Reshaping a nanobody against a DbpA RNA binding domain

The starting design is a nanobody of 122 residues that sits against the helices and strands of a DbpA RNA binding domain-containing protein from Lactobacillales, using its three CDR loops and part of its framework. All structures and binding effects described here come from computer prediction, with no measurement behind them.

Target sequence: MYFNGGKKKKLRAGDFVGTLTSIRDVSADDIGIITIQENVTYIEILNGKGPYVISEMQNRTVKGKTLKVRKARK

Starting nanobody: QVQLQESGGGSVQAGGSLTLSCAASGYTFSLYSMGWFRQAPGKENEGVAAISSSGGSATYADSVKGRFTISRDNAKDTVYLRMNSLKPEDTAIYYCASWGYDEDLGEPAFYWGQGTQVTVSS

Structure prediction before any mutation:
Amino acid sequence: MYFNGGKKKKLRAGDFVGTLTSIRDVSADDIGIITIQENVTYIEILNGKGPYVISEMQNRTVKGKTLKVRKARK
Amino acid sequence: QVQLQESGGGSVQAGGSLTLSCAASGYTFSLYSMGWFRQAPGKENEGVAAISSSGGSATYADSVKGRFTISRDNAKDTVYLRMNSLKPEDTAIYYCASWGYDEDLGEPAFYWGQGTQVTVSS
């Protein structure tokens, strides 16, 4: 999963974990590798929940910020 | 007080092997997922591997698949990263991290270690 925000927006791993686990049927064990860069963040979603999480994130914010969320290119 | 302490870093020749350990304390380790991250000088932070709270599920970055193995021992509150076939591009500071739900605070938690240096020379 790709987010168009990272360290320059003061986003931390805990902010993403908090938002993602607020989604129904998403737990910390569904969250894999978390990579926060200067302007982007990549988060691996496990257990086949990637498309579900992408859909649920269209109407949510991370630390009060609206981010573009999409499937990450490998 | 939560503490994550990495160890096992050092210098090895290319093609060599090294095993990192991360000892956790101050929380219920077995309820948390764990991961390893690395950052080389002048490069972005990179996620390396992650393992579920039970140890039953592990995932890896493409750059380390087939070479690195993450594991955990919940009886010892420790996560490991076994690194084989090391390359100079694996040189970085390696950090462990832990994430889960803090039942006492009723909110998600994320904990971060201090880092251990791994240097791979040709």

Residues are numbered sequentially along each chain, without an antibody numbering scheme. In CDR3, Trp99, Pro108 and Phe110 cover a helical patch that includes the target's Ala13, Gly14, Val17 and Gly18. Ser33 in CDR1 and Ser53 in CDR2 hydrogen-bond to the target's Asp29, while the nanobody's Phe37, Gly47, Ala50 and Thr59 lie along the target strand from Gly32 to Thr35.

Every replacement is in the nanobody. Each variant is built from, and compared with, the best design so far, called the incumbent.

Q: Trp99 packs against the target's Val17, Ala28 and Ile31 and hydrogen-bonds to the backbone of the latter two. What does W99N do?

A: The variant is predicted to bind worse, and the starting design stays. No reliable binding pose emerges. Asparagine can form hydrogen bonds, but it is probably too short and polar to cover the greasy surface under the tryptophan ring.

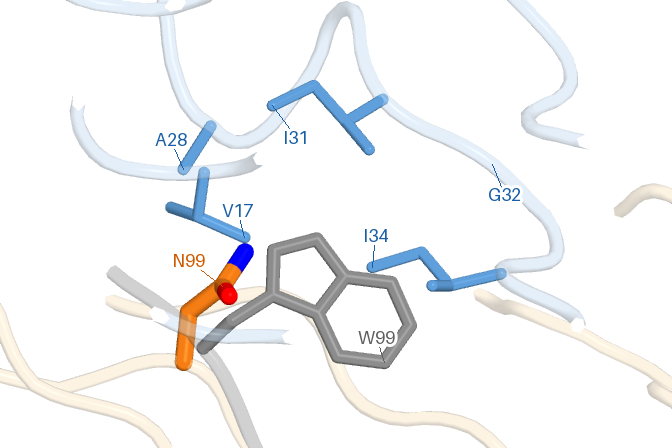
W99N overlaid on the earlier pose, with the old side chain gray, the new one orange, and target residues including Val17, Ala28 and Ile31 blue. Throughout, dashed lines are the polar contacts of just the one model drawn; some don't hold up in repeat predictions, and the text doesn't count them.

Q: Phe110 rests on the target's Ala13 and Gly14. How does F110N fare?

A: The modelled interface deteriorates, leaving the placement uncertain and the incumbent unchanged. Alanine and glycine leave a flat stretch of helix that suits an aromatic ring, and a small amide likely covers it poorly.

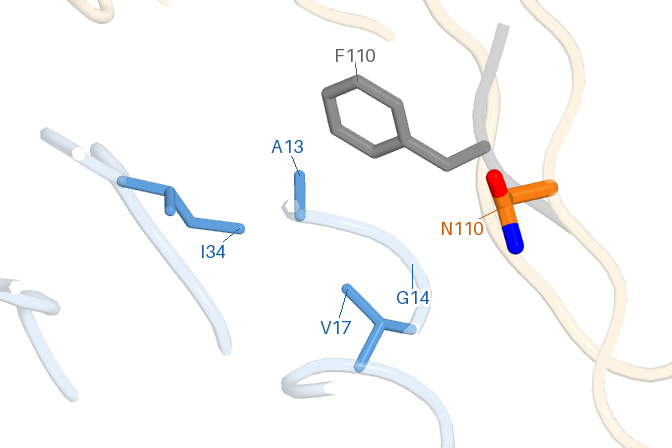
F110N beside the target's Ala13, Gly14, Val17 and Ile34.

Q: Ser53 hydrogen-bonds to the target's Asp29, and Trp99 lies on the target's Val17, Ala28 and Ile31. What comes of pairing S53H with W99Y?

A: The pair is predicted to boost binding greatly, and this variant becomes the incumbent. His53 keeps the hydrogen bonding to Asp29 and also packs against it. Tyr99 preserves the tryptophan's packing and its bond to the Ile31 backbone, though the bond to Ala28 goes.

Elsewhere, the nanobody's Ser33 now touches the target's Ala28 and bonds to the Asp29 backbone, and its framework Glu44 forms a salt bridge with the target's Lys7. A smaller ring at 99 may let the nanobody settle more snugly, but neither replacement can be credited alone.

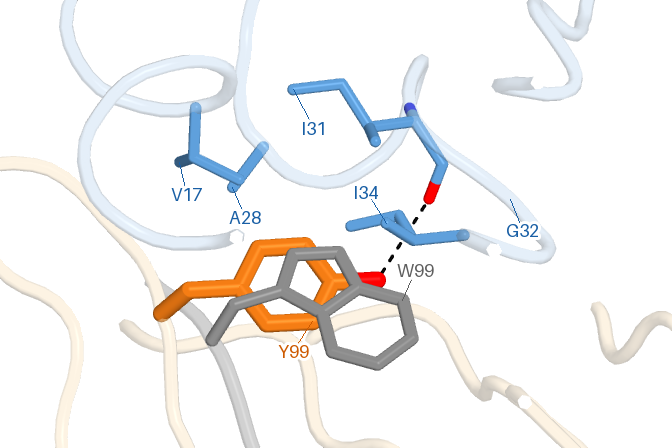
W99Y among the target's Val17, Ala28, Ile31, Gly32 and Ile34.

Q: In this incumbent, Ala50 touches the target's Gly32, Ser52 its Asp29, and Phe110 its Ala13, Gly14 and Val17. What happens with A50K, S52I and F110S together?

A: Predicted binding is far weaker, with no dependable pose, so all three are dropped. Larger side chains at 50 and 52 could crowd the target, while serine removes the ring at 110. Any of these might be responsible.

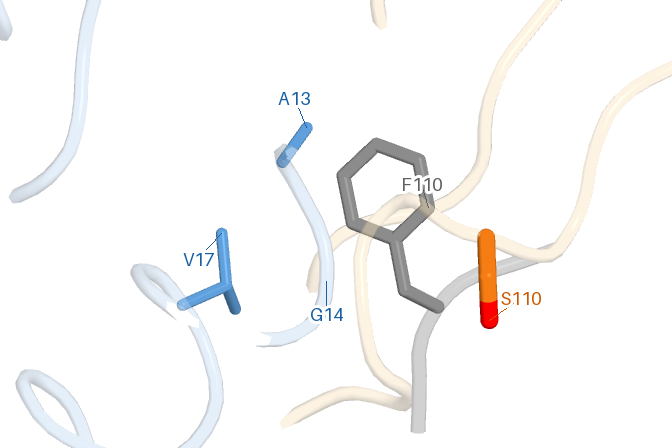
F110S overlaid on the earlier pose, near the target's Ala13, Gly14 and Val17.

Q: With Ser52 still against the target's Asp29 and Phe110 on its helix, what is the effect of S52Y plus F110L?

A: This variant is far inferior by the score and is set aside. Its position on the target is unresolved. Leucine is hydrophobic but lacks a flat face, and tyrosine may be too big for the serine's space, although the two effects cannot be separated.

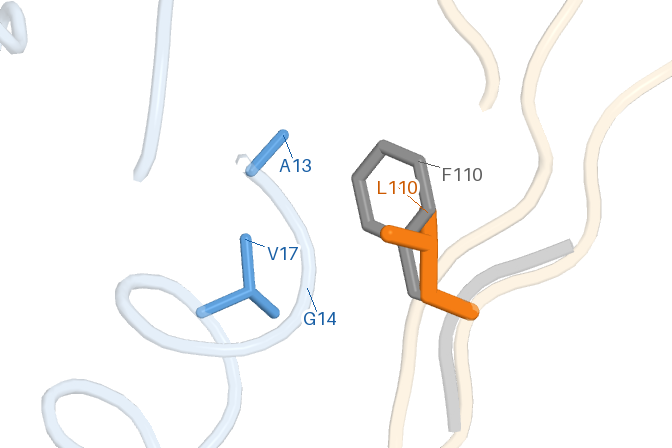
F110L on the earlier design's pose, with the target's Ala13, Gly14 and Val17.

Q: Ser33 packs on the target's Ala28 and hydrogen-bonds to the Asp29 side chain and the backbone of both residues. Does S33T change anything?

A: Yes, the modelled interface improves, and Thr33 is carried forward. It makes the same contacts as serine, so these do not explain the gain. Threonine keeps the hydroxyl and adds a methyl group, which might fill space or steady the side chain.

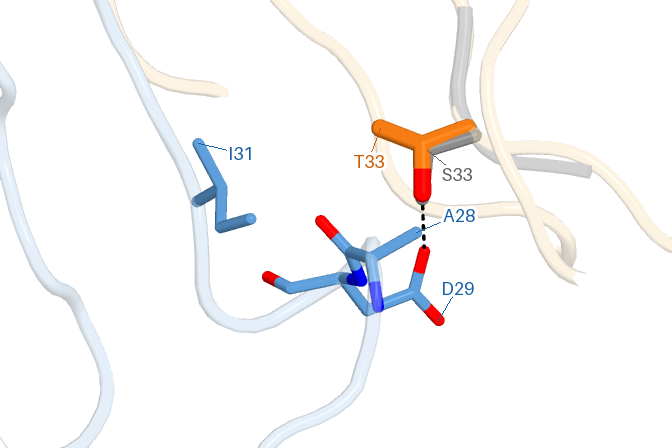
S33T next to the target's Ala28, Asp29 and Ile31.

Q: Glu103 in CDR3 has no persistent contact with the target. What follows from E103P?

A: Predicted binding is about the same, and the incumbent stands. Pro103 makes no lasting contact either, and the loop appears to tolerate both the lost charge and the stiffer backbone.

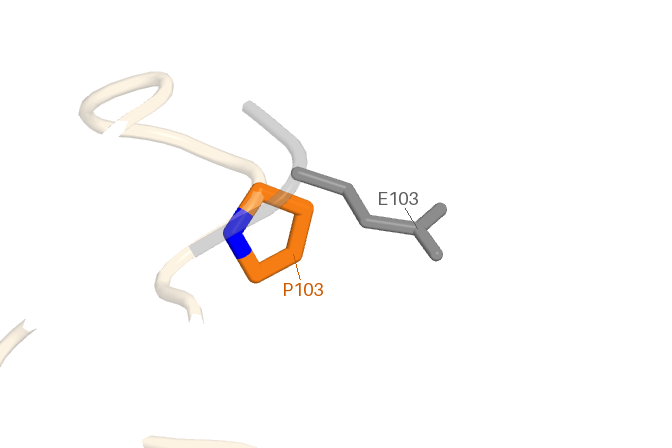
E103P, with no target residue near enough to be drawn.

Q: Thr33 is hydrogen-bonded to the target's Ala28 and Asp29. How does T33I compare?

A: It is predicted to bind much more weakly, so threonine stays. The complex no longer has a credible pose. Isoleucine branches like threonine but has an ethyl group in place of the hydroxyl, suggesting that this site needs the hydrogen bonds, has little spare room, or both.

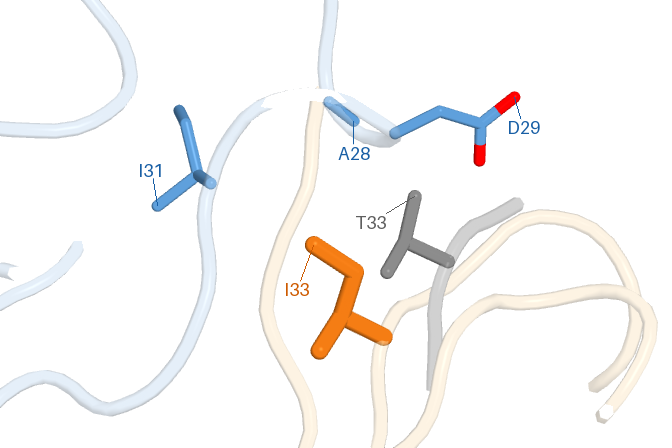
T33I facing the target's Ala28, Asp29 and Ile31.

Q: Tyr32 and Glu103 make no steady target contacts, while His53 packs on and hydrogen-bonds to the target's Asp29. What do Y32F, H53K and E103P do in combination?

A: The variant is predicted to bind more tightly and takes over as incumbent with all three. Phe32 and Pro103 form no lasting contacts, and Lys53 keeps only the bond from its own backbone to Asp29, so the contacts do not account for the improvement.

Adding a lysine and removing a glutamate could make the nanobody more attractive to this acidic spot, though Lys53 shows no salt bridge. E103P alone was neutral earlier, which points toward the other two replacements or the combination.

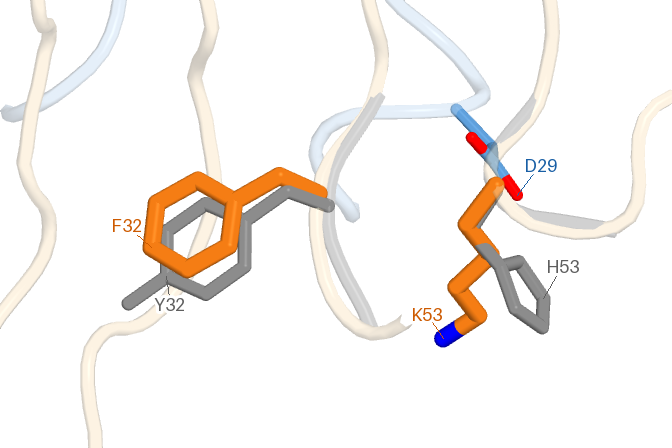
H53K and Y32F, shown with the target's Asp29.

Q: Thr33 bonds to the target's Ala28 and Asp29, and Gly100 only grazes that Ala28. Where do T33R and G100M lead?

A: The modelled interface deteriorates sharply, no convincing pose remains, and neither is kept. Arginine might seem a natural partner for aspartate, but it is probably too long for a site that threonine fits. Methionine could add crowding of its own or disturb the loop's shape.

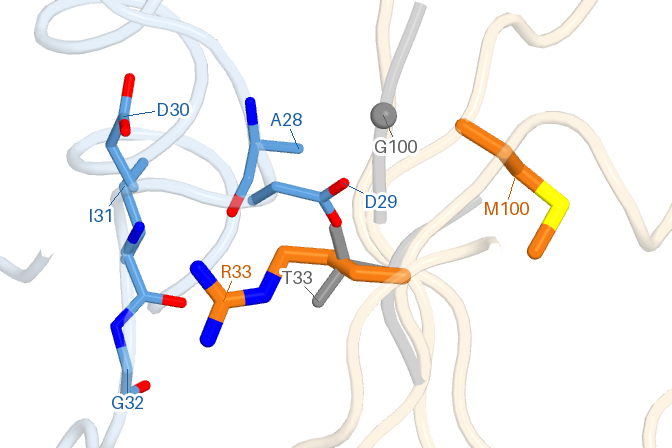
T33R and G100M overlaid on the earlier pose, beside target residues Ala28 through Gly32.

Q: Glu107 in CDR3 does not consistently touch the target. What about E107G?

A: The score hardly moves, and Glu107 is retained. Glycine gains no contact. Since this also removes a negative charge, simply making the nanobody less acidic does not seem to be enough.

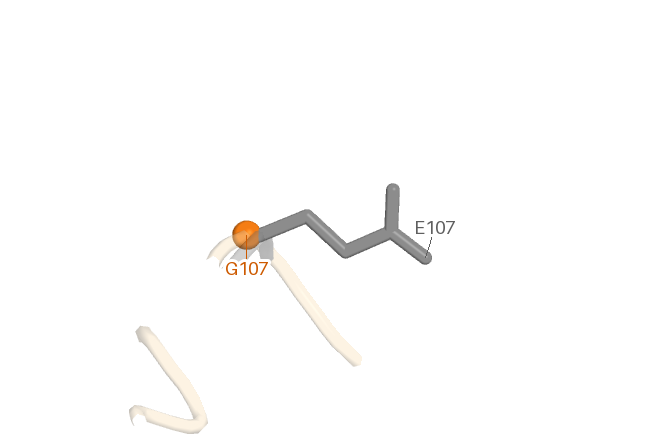
E107G, with no target residue within drawing range.

Q: Phe110 covers the target's Ala13, Gly14 and Val17. What is the result of F110G?

A: The replacement is predicted to diminish binding severely and is discarded. Without the side chain, the nanobody cannot be placed with confidence. Together with F110N, this isolates position 110 and suggests that covering the helix is central to the interface.

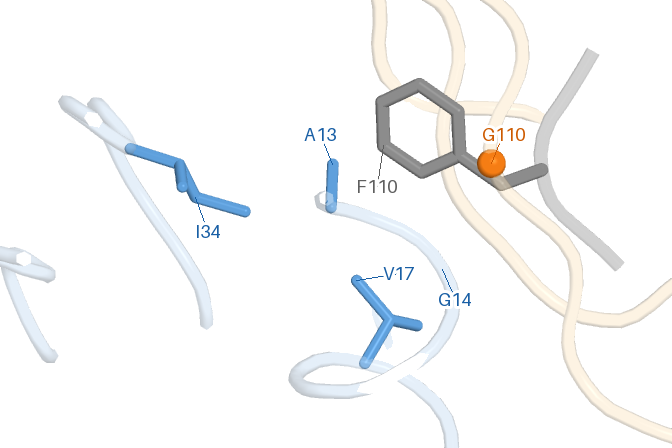
F110G opposite the target's Ala13, Gly14, Val17 and Ile34.

Q: Thr33 bonds to the target's Ala28 and Asp29. Tyr99 packs on the target's Val17, Ala28 and Ile31 and now bonds to the backbone of Ile31 and Gly32. How do T33P and Y99M fare?

A: The variant is predicted to bind far worse, without a trustworthy pose, and the incumbent holds. Proline has neither a hydroxyl nor a backbone NH, and methionine lacks tyrosine's ring and hydroxyl. Both plausibly give up hydrogen bonds, but their shares of the loss are unknown.

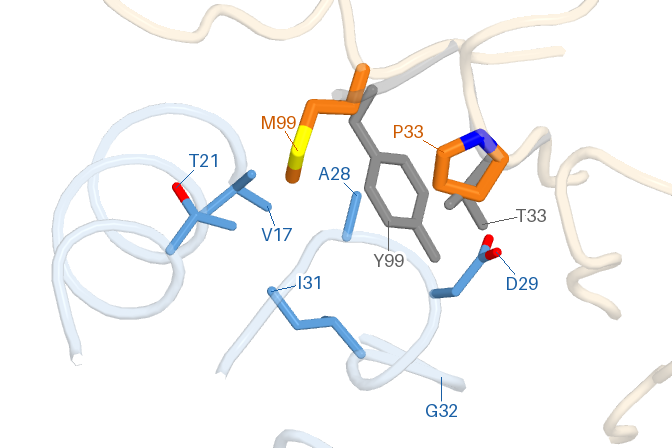
Y99M and T33P on the earlier pose, with target residues including Val17, Ala28, Asp29 and Ile31.

Q: Asp104 is another CDR3 residue without a steady target contact. Does D104S matter?

A: The modelled interface is essentially unchanged, so the aspartate stays. Ser104 does not engage the target either, consistent with this part of the loop contributing little directly.

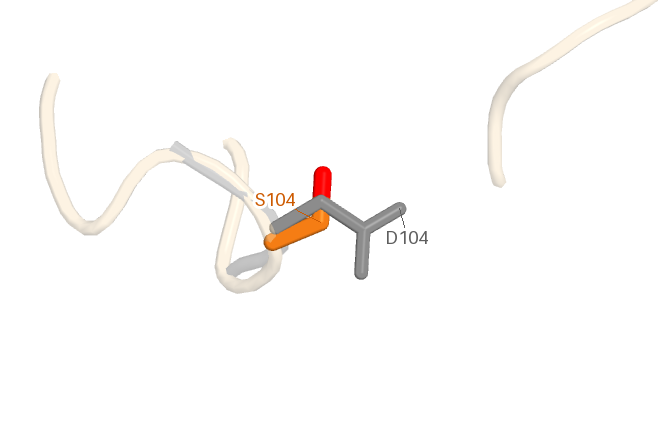
D104S, with no target residue close enough to appear.

Q: Thr33 and Ser52 both meet the target's Asp29, and Phe110 lies on its helix. What happens with T33D, S52K and F110V?

A: Predicted binding falls steeply, the pose becomes uncertain, and the variant is dropped. Asp33 would put a negative charge beside the target's Asp29, Lys52 may be too long, and Val110 offers less surface than a ring. The blame cannot be assigned to any one.

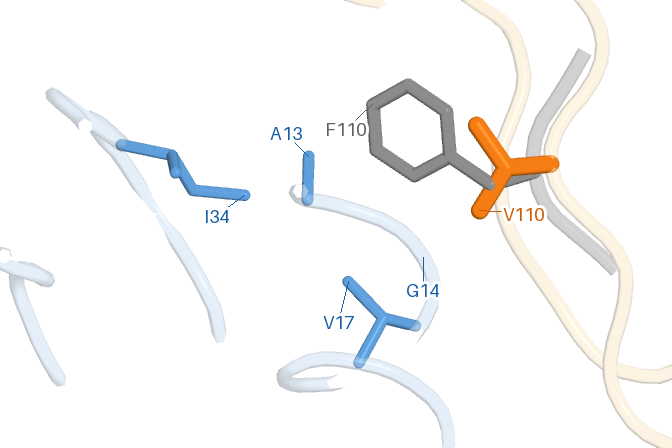
F110V overlaid on the earlier pose, near the target's Ala13, Gly14, Val17 and Ile34.

Q: Ala58 in CDR2 has no regular contact with the target. What does A58T bring?

A: The two designs are about level by the score, and alanine is kept. Thr58 finds no steady partner, which probably explains why its added hydroxyl makes little difference.

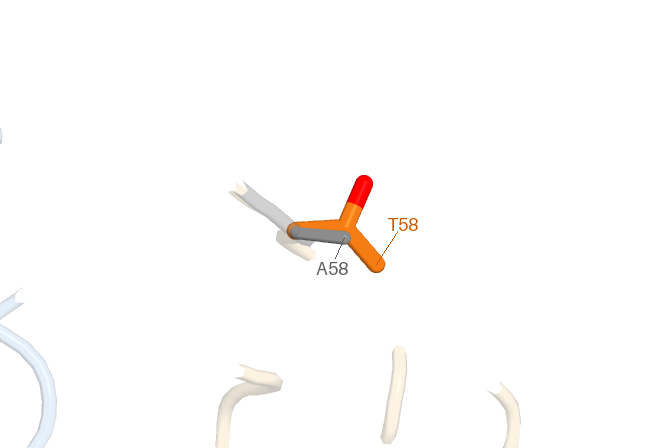
A58T, with no target residue nearby to draw.

The best design overall carries Y32F, S33T, H53K, W99Y and E103P. It is predicted to bind far better than the starting design, with a confidently modelled interface.

Final nanobody: QVQLQESGGGSVQAGGSLTLSCAASGYTFSLFTMGWFRQAPGKENEGVAAISKSGGSATYADSVKGRFTISRDNAKDTVYLRMNSLKPEDTAIYYCASYGYDPDLGEPAFYWGQGTQVTVSS

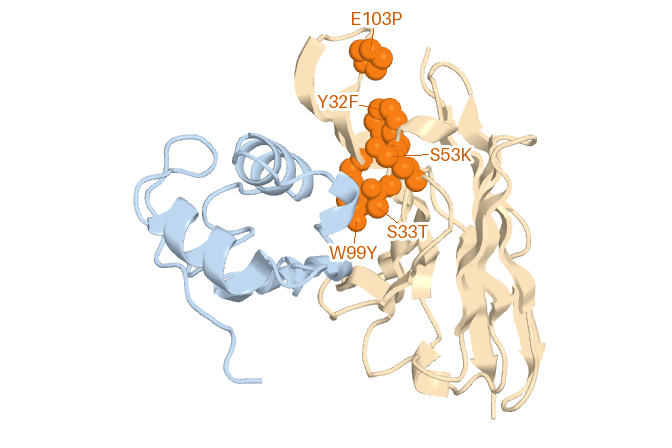
The whole final complex, with the target pale blue, the nanobody pale orange, and side chains that differ from the start as orange spheres.

For this target, the predictions favor two aromatic anchors in the nanobody's CDR3. Position 110 suits a phenylalanine over the target's Ala13, Gly14 and Val17. Position 99 suits a ring that can also donate a hydrogen bond, packing on the target's Val17, Ala28 and Ile31 while reaching its backbone. Tyrosine fills that role in the best design.

Near the target's Asp29, the predictions favor a small hydroxyl-bearing residue at nanobody position 33, with threonine ahead of serine. Position 53 is more permissive, as serine, histidine and lysine all keep its backbone hydrogen bond. Small residues at 50, 52 and 100 look prudent, though larger ones were only tried alongside other replacements.

The nanobody's Phe37, Gly47 and Thr59 along the target's strands, its Pro108 on the helix and its Glu44 paired with the target's Lys7 complete the modelled interface, but were never varied. Single replacements at 58, 103, 104 and 107 make little predicted difference. What the predictions argue against is losing either aromatic anchor, or trading the hydroxyl at 33 for a bulky, charged or purely hydrophobic side chain.